A protein surface that mixes aromatic side chains with carboxylates poses a double problem: a binder must cover greasy rings while leaving the neighbouring charges either paired or in water. The addiction module antidote protein of Gammaproteobacteria presents such a site, mostly on helices, and the binder here is an antibody Fv. All structures and binding effects below are computed predictions, and none is an experimental finding.

Target sequence: MTKVNAKRVNEITGDYEAWLISHLKNKKAALAHLQVALDEYQQDGDREAFMLSLRHVAIAQGGIAHLANETHLNRENLYRLLSGKGNPTLETLTTILRGMGMRIKLAVA

Starting Fv: VH: QVQLVQSGAEVKKPGASVKVSCKAFGYSFALNLLHWVRQAPGQGLEWVGWIYPLDGDTRYAQKFQGRVTMTRDTSISTAYMELSRLRSDDTAVYYCARNRLSLGPFFHSWGQGTMVTVSS VL: DIQMTQSPSSVSASVGDRVTIACQASQYISNYLNWYQQRPGKAPQLLIYAASSLKSGVPSRFSGSGSGTDFTLTINSLQPEDFATYYCQQLFTFSDTFGGGTKLEIK

Co-folded model of the target and the binder:
């Protein structure tokens, strides 16, 4: 292992997360992933888990910088929001989803 | 409440195959990895592999390559592990375990286990 | 594959004691290290994930520390229900790996 790898130890993505992002590049898989994450959020209230799922899809669907450009959102604020600690307004959430070519639909439970 | 319910105990002869099922309740089956882990009597835990139910992608431990097949039926939220060419040292309790992708790589929930006994 | 070396393989202790269990990975795994408790005849149960995060409902006498390759589970003030086998686990790579286990027995 090189010295560069040692300096970036905390930044190295494991095979597991890299695998997930690769699978989410498919738009249909990304949509299914977000739908399930939202269903899970509605069941347990875990906003951080939902926001991390949104982050993974944003990365897979072109990257956070691209999304910031598409939505005209500040990149640093978008990164912070998608870190799992954010609580977006309905407006911000729908803006992010639209930037990835998605929209919210309601269904009977 | 999240629950994983496995099929009942199996007794098999060497050379046969076994197929263990794991039915999921209380969570969205498609977006959670499902792992299989076995434990021989008096031994530690040994990872067998995982399946991603959304698209059926799998990874198997090298020891089991060519002998294990993991599948699923998302319409009934059920995963399957089939192990072929059974040997006496495949005697173990086989567990399924849920890995919630949105929380990170850990086994949040476990099935009750399925005893598979391989004897002549 | 990443080898997980867990020590000791067994420990004998009394109620009220402090016990420390070590786990070492053969290569870097960040904080992708989990701890499980298994009582005889039962499925394992998650105690700690991401090296140091307690699962909801786990008593605060359990704590985890470490990152990279060296990790520790500490149980402060042992209770009767803590006598069980403990496993560490990495899930940083596709080849999920467990330590050999540590059996905690009453002295």
């Amino acid at each position: 292992m090189t010295k560069v790898n040692a300096k970036r130890v905390n930044e190295i993505t494991g095979d597991y997360e890299a695998w997930l992002i690769s699978h989410l590049k498919n738009k249909k898989a990304a949509l299914a992933h977000l739908q399930v994450a939202l269903d899970e959020y509605q069941q347990d209230g875990d906003r951080e888990a939902f926001m991390l799922s949104l982050r993974h899809v944003a990365i897979a669907q072109g990257g956070i910088a691209h999304l910031a450009n598409e939505t005209h959102l500040n990149r640093e604020n978008l990164y912070r929001l998608l870190s799992g600690k954010g609580n977006p307004t309905l407006e911000t959430l729908t803006t992010i989803l639209r930037g990835m070519g998605m929209r919210i639909k309601l269904a009977v439970a | 409440q999240v629950q994983l319910v496995q099929s009942g105990a199996e007794v098999k002869k060497p050379g046969a195959s076994v197929k263990v099922s794991c039915k999921a309740f209380g969570y969205s089956f498609a977006l959670n990895l499902l792992h299989w882990v076995r434990q021989a009597p008096g031994q530690g835990l040994e990872w067998v592999g995982w399946i991603y139910p959304l698209d059926g992608d799998t990874r198997y431990a090298q020891k089991f390559q060519g002998r294990v097949t993991m599948t699923r039926d998302t319409s009934i939220s059920t995963a399957y592990m089939e192990l072929s060419r059974l040997r006496s040292d495949d005697t173990a309790v086989y567990y399924c375990a849920r890995n919630r992708l949105s929380l990170g790589p850990f086994f949040h929930s476990w099935g009750q286990g399925t005893m598979v006994t391989v004897s002549s | 594959d990443i080898q997980m070396t867990q020590s000791p393989s067994s420990v004998s202790a009394s109620v009220g004691d402090r016990v420390t269990i070590a786990c070492q990975a053969s290569q870097y795994i960040s904080n992708y290290l989990n701890w499980y408790q298994q009582r005889p005849g039962k499925a394992p149960q998650l105690l700690i994930y991401a090296a140091s995060s307690l699962k909801s409902g786990v008593p605060s006498r359990f704590s985890g520390s470490g990152s990279g390759t060296d990790f520790t589970l500490t149980i402060n003030s042992l209770q009767p229900e803590d006598f069980a086998t403990y496993y560490c686990q990495q899930l940083f790579t596709f080849s999920d790996t467990f330590g050999g286990g540590t059996k905690l027995e009453i002295k």

Numbering is sequential along each chain. Antibody residues are labelled heavy or light, and unlabelled residues are the target's. Each candidate is made from, and compared with, the template, meaning the best design so far.

## Light Y28I/F94K

Light Y28 rests against V9, and light F94 against D15, Y16 and W19. Swapping both leaves the ranking about level, and the starting template stays. The isoleucine reaches V4, the lysine only grazes D15, and light F92 loses G14 and D15. The contacts do not explain why these losses cost so little.

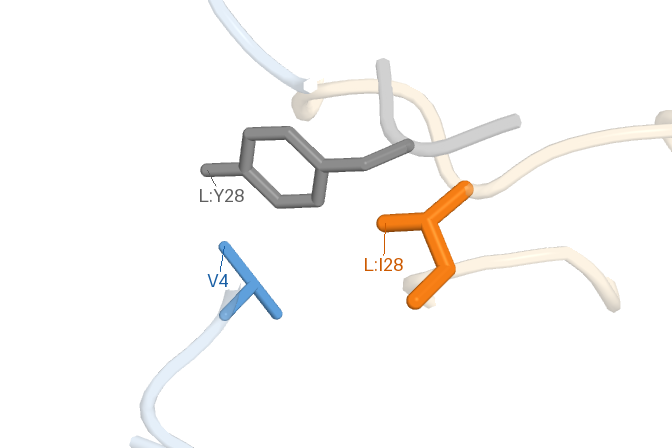
Light Y28I near V4, with the old binder laid onto the new pose: old side chain gray, new orange, target blue. Only one of the repeated predictions is pictured each time, with dashes for its possible hydrogen bonds; some don't hold up in repeat predictions, and the text doesn't count them.

## Heavy N99I/P105Y

In CDR-H3, heavy N99 brushes Y16 and heavy P105 packs against it. The candidate ranks about the same. Neither new residue holds a target contact, but light L91 and light D96 engage Y16, perhaps compensating.

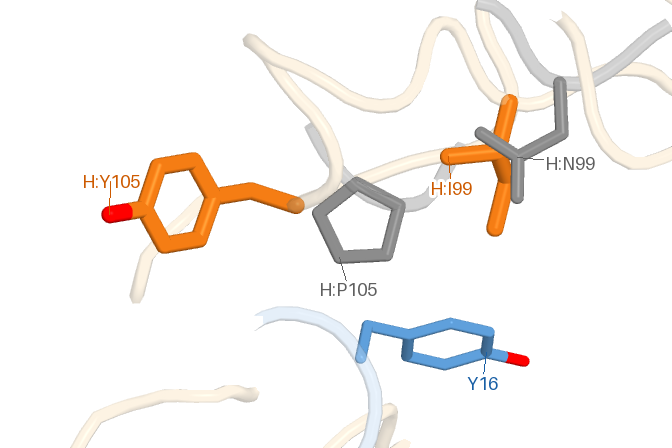
Heavy N99I/P105Y beside Y16.

## Heavy L31H

Heavy L31, in CDR-H1, lies against A32 and V36. With histidine the modelled interaction gets stronger, and this becomes the template. The ring keeps V36 while heavy Y52 gains a hydrogen bond to H23, so the benefit may be indirect.

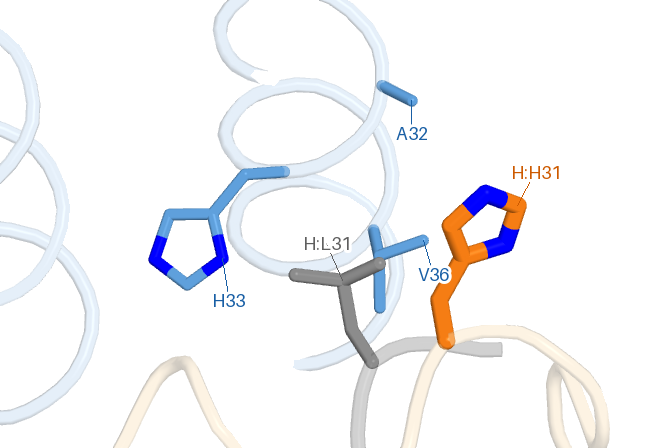
Heavy L31H with A32, H33 and V36.

## Light K55Q/D96L

Neither light K55 in CDR-L2 nor light D96 in CDR-L3 touches the target steadily. The modelled interface improves, and both swaps are kept. The new residues also lack steady contacts, but heavy N32 bonds to E40, and heavy S102 trades E40 for H33 and L52. Removing these charges may let the loops settle differently, though neither swap is tested alone.

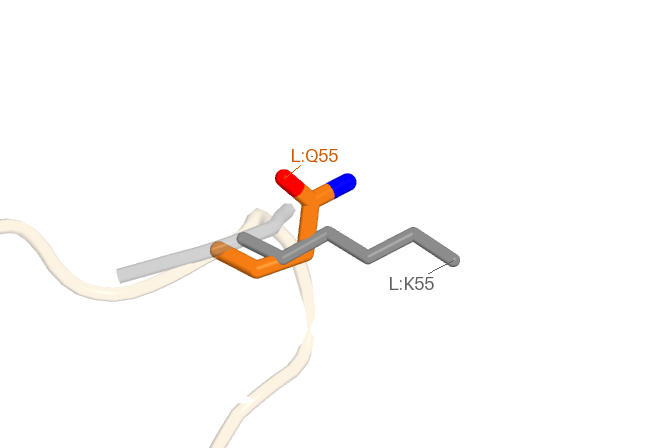
Light K55Q, old binder laid onto the new pose, with no target residue close enough to draw.

## Heavy N99D

Heavy N99 now packs against Y16 and hydrogen-bonds to it. Aspartate ranks lower. It keeps the bond but not the packing, and heavy S102 loses H33, L52 and H56. A charge here may unsettle the loop.

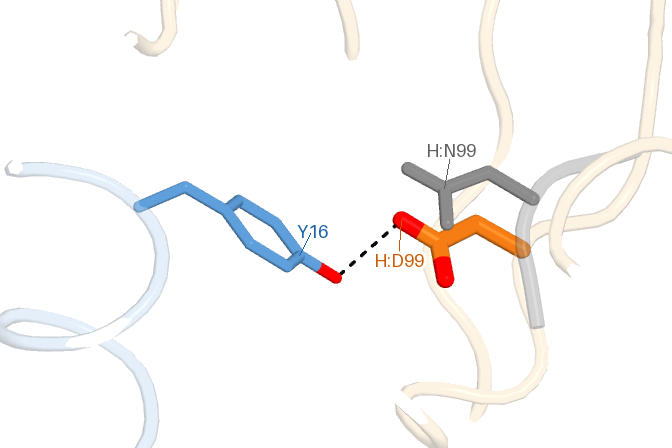
Heavy N99D next to Y16.

## Heavy L101Y, light Y32T

Heavy L101 nestles among W19, L20 and H33, its backbone bonded to Y16; light Y32 covers T13 and G14 and bonds to the G14 backbone. The modelled interaction gets weaker. Heavy Y101 keeps its contacts and adds a bond to H23, but light T32 disengages and heavy N99 loses Y16. Crowding in CDR-H3, lost light-chain coverage or both could be responsible.

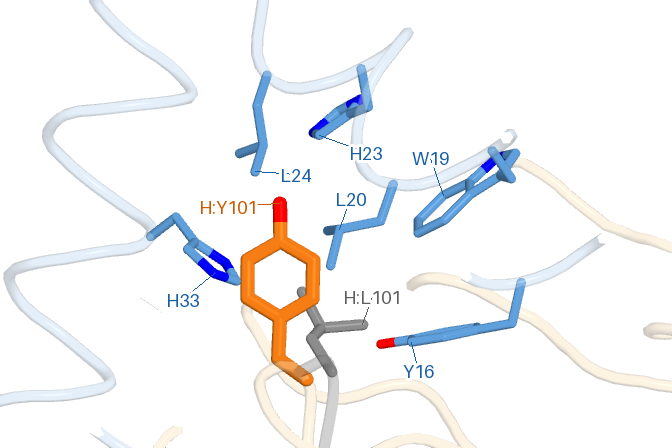
Heavy L101Y among Y16, W19, L20, H23 and H33.

## Light Y32F

This swap removes the hydroxyl through which light Y32 bonds to G14. The ranking hardly moves. Phenylalanine merely brushes I12, suggesting that the tyrosine's hold on T13 and G14 is dispensable.

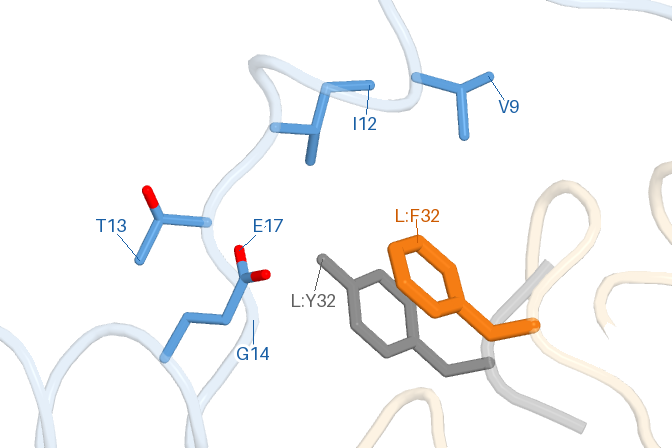
Light Y32F near I12, T13, G14 and E17.

## Heavy R98I, light Y32S

Heavy R98 forms a salt bridge with E40, while light Y32 lies over T13 and G14. This candidate roughly ties with the template. Both positions lose contact, but new hydrogen bonds, from heavy S102 to E40 and the heavy G104 backbone to Y16, may offset that.

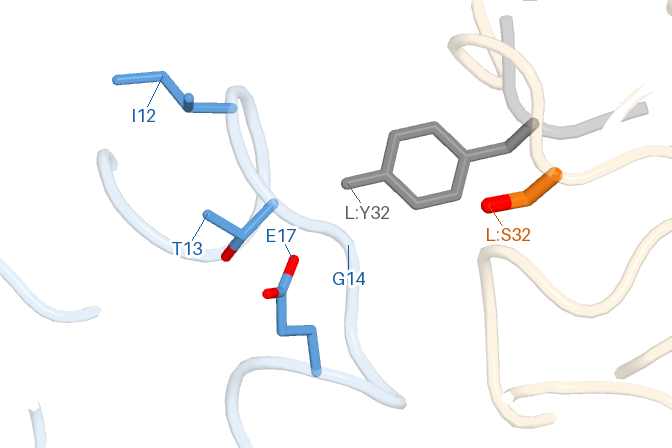
Light Y32S with I12, T13, G14 and E17.

## Heavy S102R, light T93L

Heavy S102 bonds to H33, S53 and H56 and sits against L52 and S53; light T93 skims D15. Here the modelled interface deteriorates. Light L93 still skims D15, whereas the arginine pairs with E40 and D44, and heavy N32 loses E40 and heavy N99 loses Y16. The swaps are not separated, but new salt bridges appear a poor exchange for the serine's network.

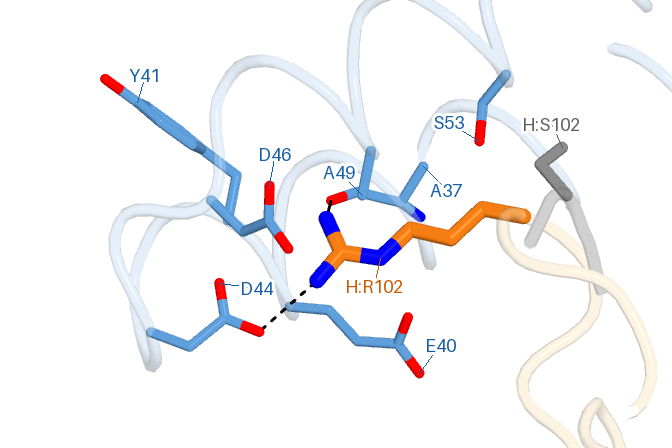
Heavy S102R among A37, E40, D44, A49 and S53.

## Heavy G104V

Heavy G104 makes only glancing contact with Y16. Valine ranks lower. It finds no steady partner, and heavy S102 loses H33, L52 and H56. Glycine probably permits a loop shape that a branched residue resists.

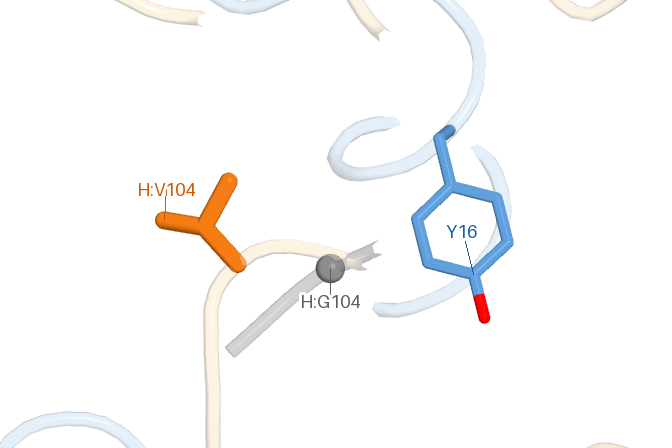
Heavy G104V near Y16.

## Heavy L33Y

Heavy L33, in CDR-H1, touches both Y16 and W19. With tyrosine the modelled interaction gets far weaker. The ring keeps only W19, while heavy Y52 loses W19, heavy N32 loses E40 and heavy N99 stops packing against Y16. A rigid aromatic seems to displace its neighbours.

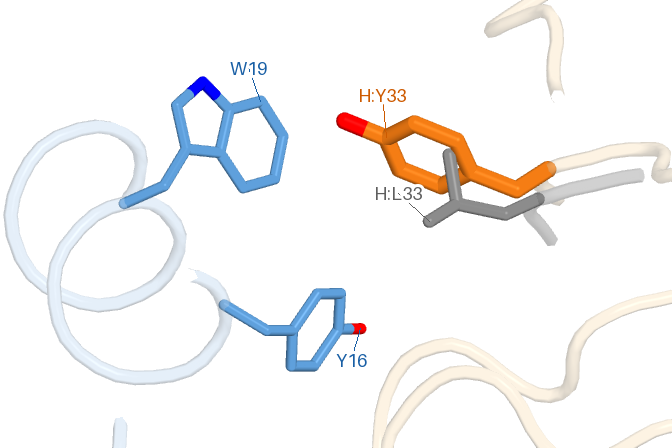
Heavy L33Y with Y16 and W19.

## Heavy L103D

Heavy L103 leans on A49. Aspartate leaves the modelled interaction about as strong. It has no steady contact, but heavy S102 takes up A49, which may cover the loss.

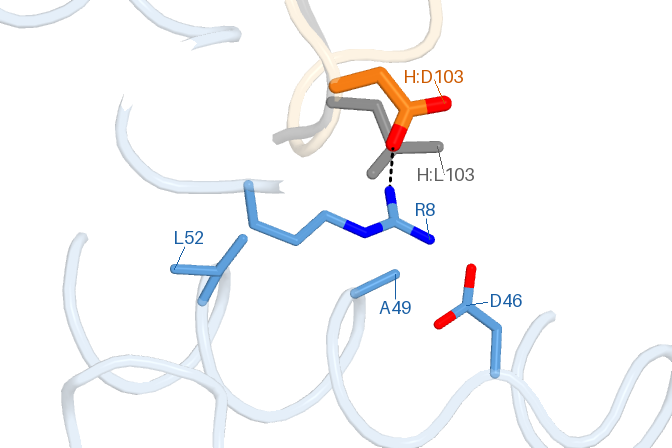
Heavy L103D near R8, D46, A49 and L52.

## Heavy L33W/P105L

Heavy L33 and heavy P105 both touch Y16, and the leucine also meets W19. The pair ranks far lower. Tryptophan reaches both rings, but the binder shifts, heavy L105 makes no steady contact, and heavy N32 and heavy N99 lose their hydrogen bonds. Aromatic bulk at heavy 33 is again a likely cause, although losing the proline may contribute.

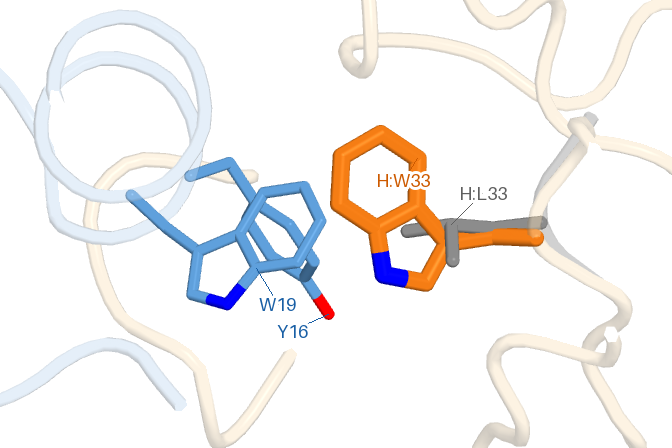
Heavy L33W beside Y16 and W19.

## Heavy Y52H

In CDR-H2, heavy Y52 rests on W19. Histidine makes no clear difference to the ranking. It also rests on W19, so a smaller ring apparently suffices.

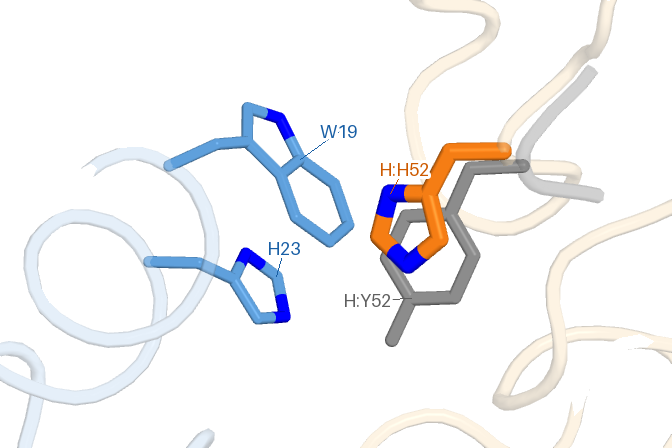
Heavy Y52H with W19 and H23.

## Heavy W50N/F106R

Heavy W50 packs against W19, whereas heavy F106 has no steady partner. The modelled interface improves greatly, and both swaps enter the template. Heavy N50 gives up W19, heavy R106 forms a salt bridge with E48, and light Y49 also meets E48. Charge pairing and relief of crowding are both plausible, and their shares are unknown.

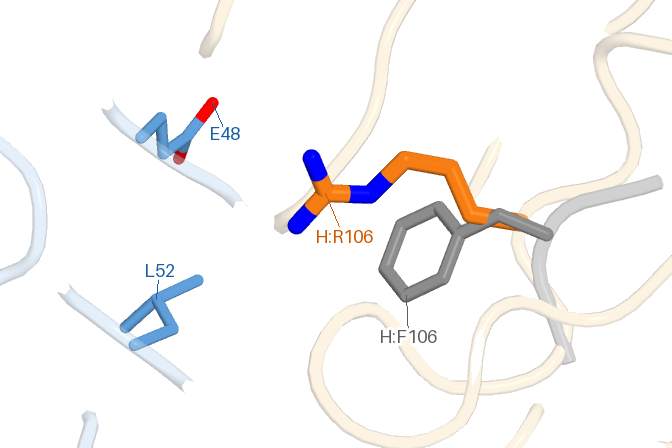
Heavy F106R near E48 and L52.

## Heavy L33R/R59I

Heavy L33 touches Y16 and W19, and heavy R59 lies against W19. The candidate ranks higher and is carried forward. Both new residues pack against Y16, while backbone hydrogen bonds link heavy S28 to E40 and heavy S102 to A49. Arginine's slender, flexible chain may fit where rings do not, though the partner swap and the earlier removal of heavy W50 could also matter.

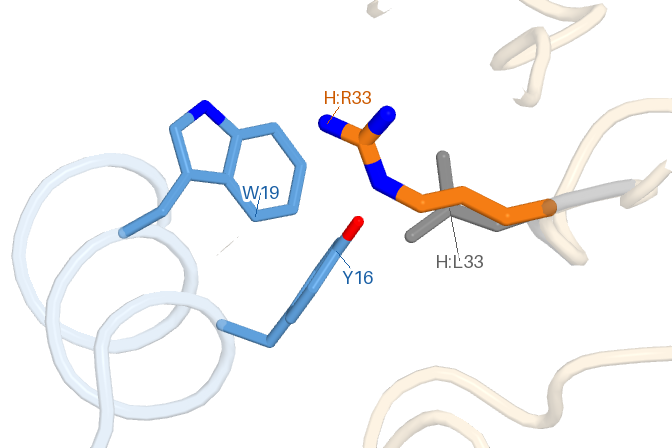
Heavy L33R with Y16 and W19.

## Heavy L103I

Heavy L103, still against A49, is exchanged for its isomer. The ranking is essentially unchanged. Isoleucine keeps A49; the salt bridge from heavy R106 to E48 disappears, suggesting that this bridge is not essential.

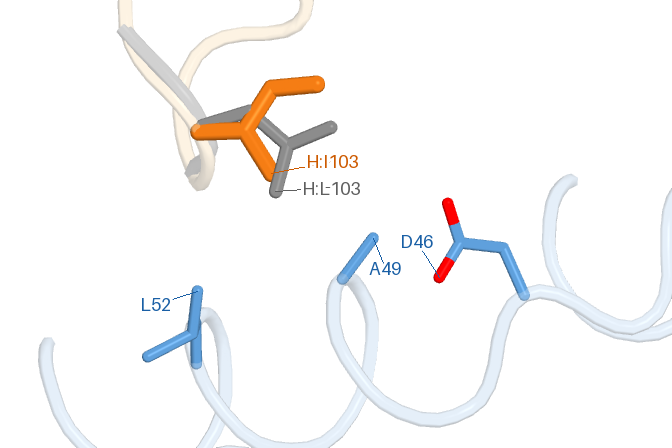
Heavy L103I near D46, A49 and L52.

## Heavy N50M, light F94R

Heavy N50 now hydrogen-bonds to Y16; light F94 covers D15, Y16 and W19, its backbone bonded to the first two. The modelled interface deteriorates sharply. Methionine touches Y16 without the bond, the arginine keeps D15 and Y16 but loses W19, and light F92 leaves G14. Since lysine at light 94 is tolerated in an earlier pair, the lost polar contact at heavy 50 may matter, but neither swap is isolated.

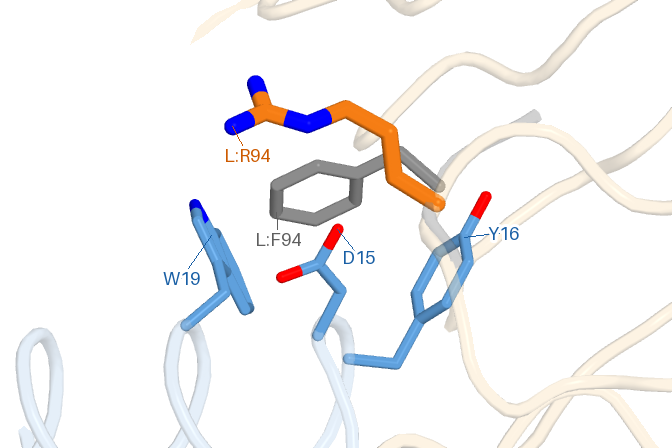
Light F94R with D15, Y16 and W19.

## What the predictions favor

The best design carries heavy L31H/L33R/W50N/R59I/F106R and light K55Q/D96L. It ranks far above the start, and its interface is confidently predicted.

Final Fv: VH: QVQLVQSGAEVKKPGASVKVSCKAFGYSFAHNRLHWVRQAPGQGLEWVGNIYPLDGDTIYAQKFQGRVTMTRDTSISTAYMELSRLRSDDTAVYYCARNRLSLGPRFHSWGQGTMVTVSS VL: DIQMTQSPSSVSASVGDRVTIACQASQYISNYLNWYQQRPGKAPQLLIYAASSLQSGVPSRFSGSGSGTDFTLTINSLQPEDFATYYCQQLFTFSLTFGGGTKLEIK

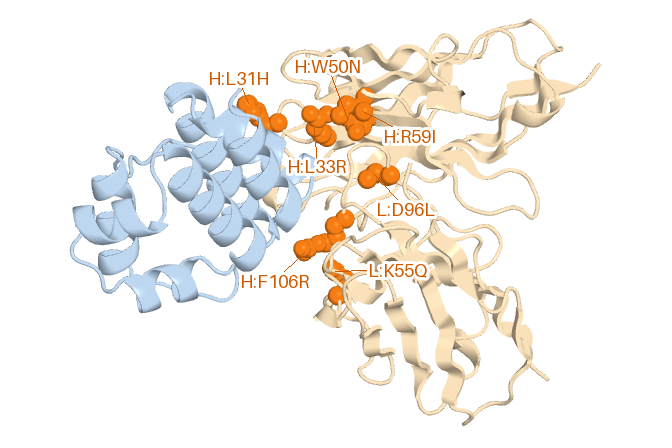
The final complex, target pale blue and binder pale orange, with side chains that differ from the start as orange spheres.

The predictions favor a close fit around Y16 and W19. Heavy R33, H35, I59 and P105 and light F94 and L96 surround Y16, with a small polar heavy N50 supplying a hydrogen bond. W19 takes a ring at heavy 52, leucine at heavy 101 and light F94. The acidic stretch from E40 to E48 meets arginines at heavy 98, 100 and 106, although individual salt bridges appear dispensable. Histidine is preferred to leucine at heavy 31, and CDR-H3 does best with a neutral residue at heavy 99, serine at heavy 102 and glycine at heavy 104.

Light 32 and heavy 103 allow some variation. The predictions argue most clearly against large aromatics at heavy 33, and also against aspartate at heavy 99 and valine at heavy 104. On the evidence of paired swaps only, they disfavor bulk at heavy 101 or 102, and methionine at heavy 50 combined with arginine at light 94.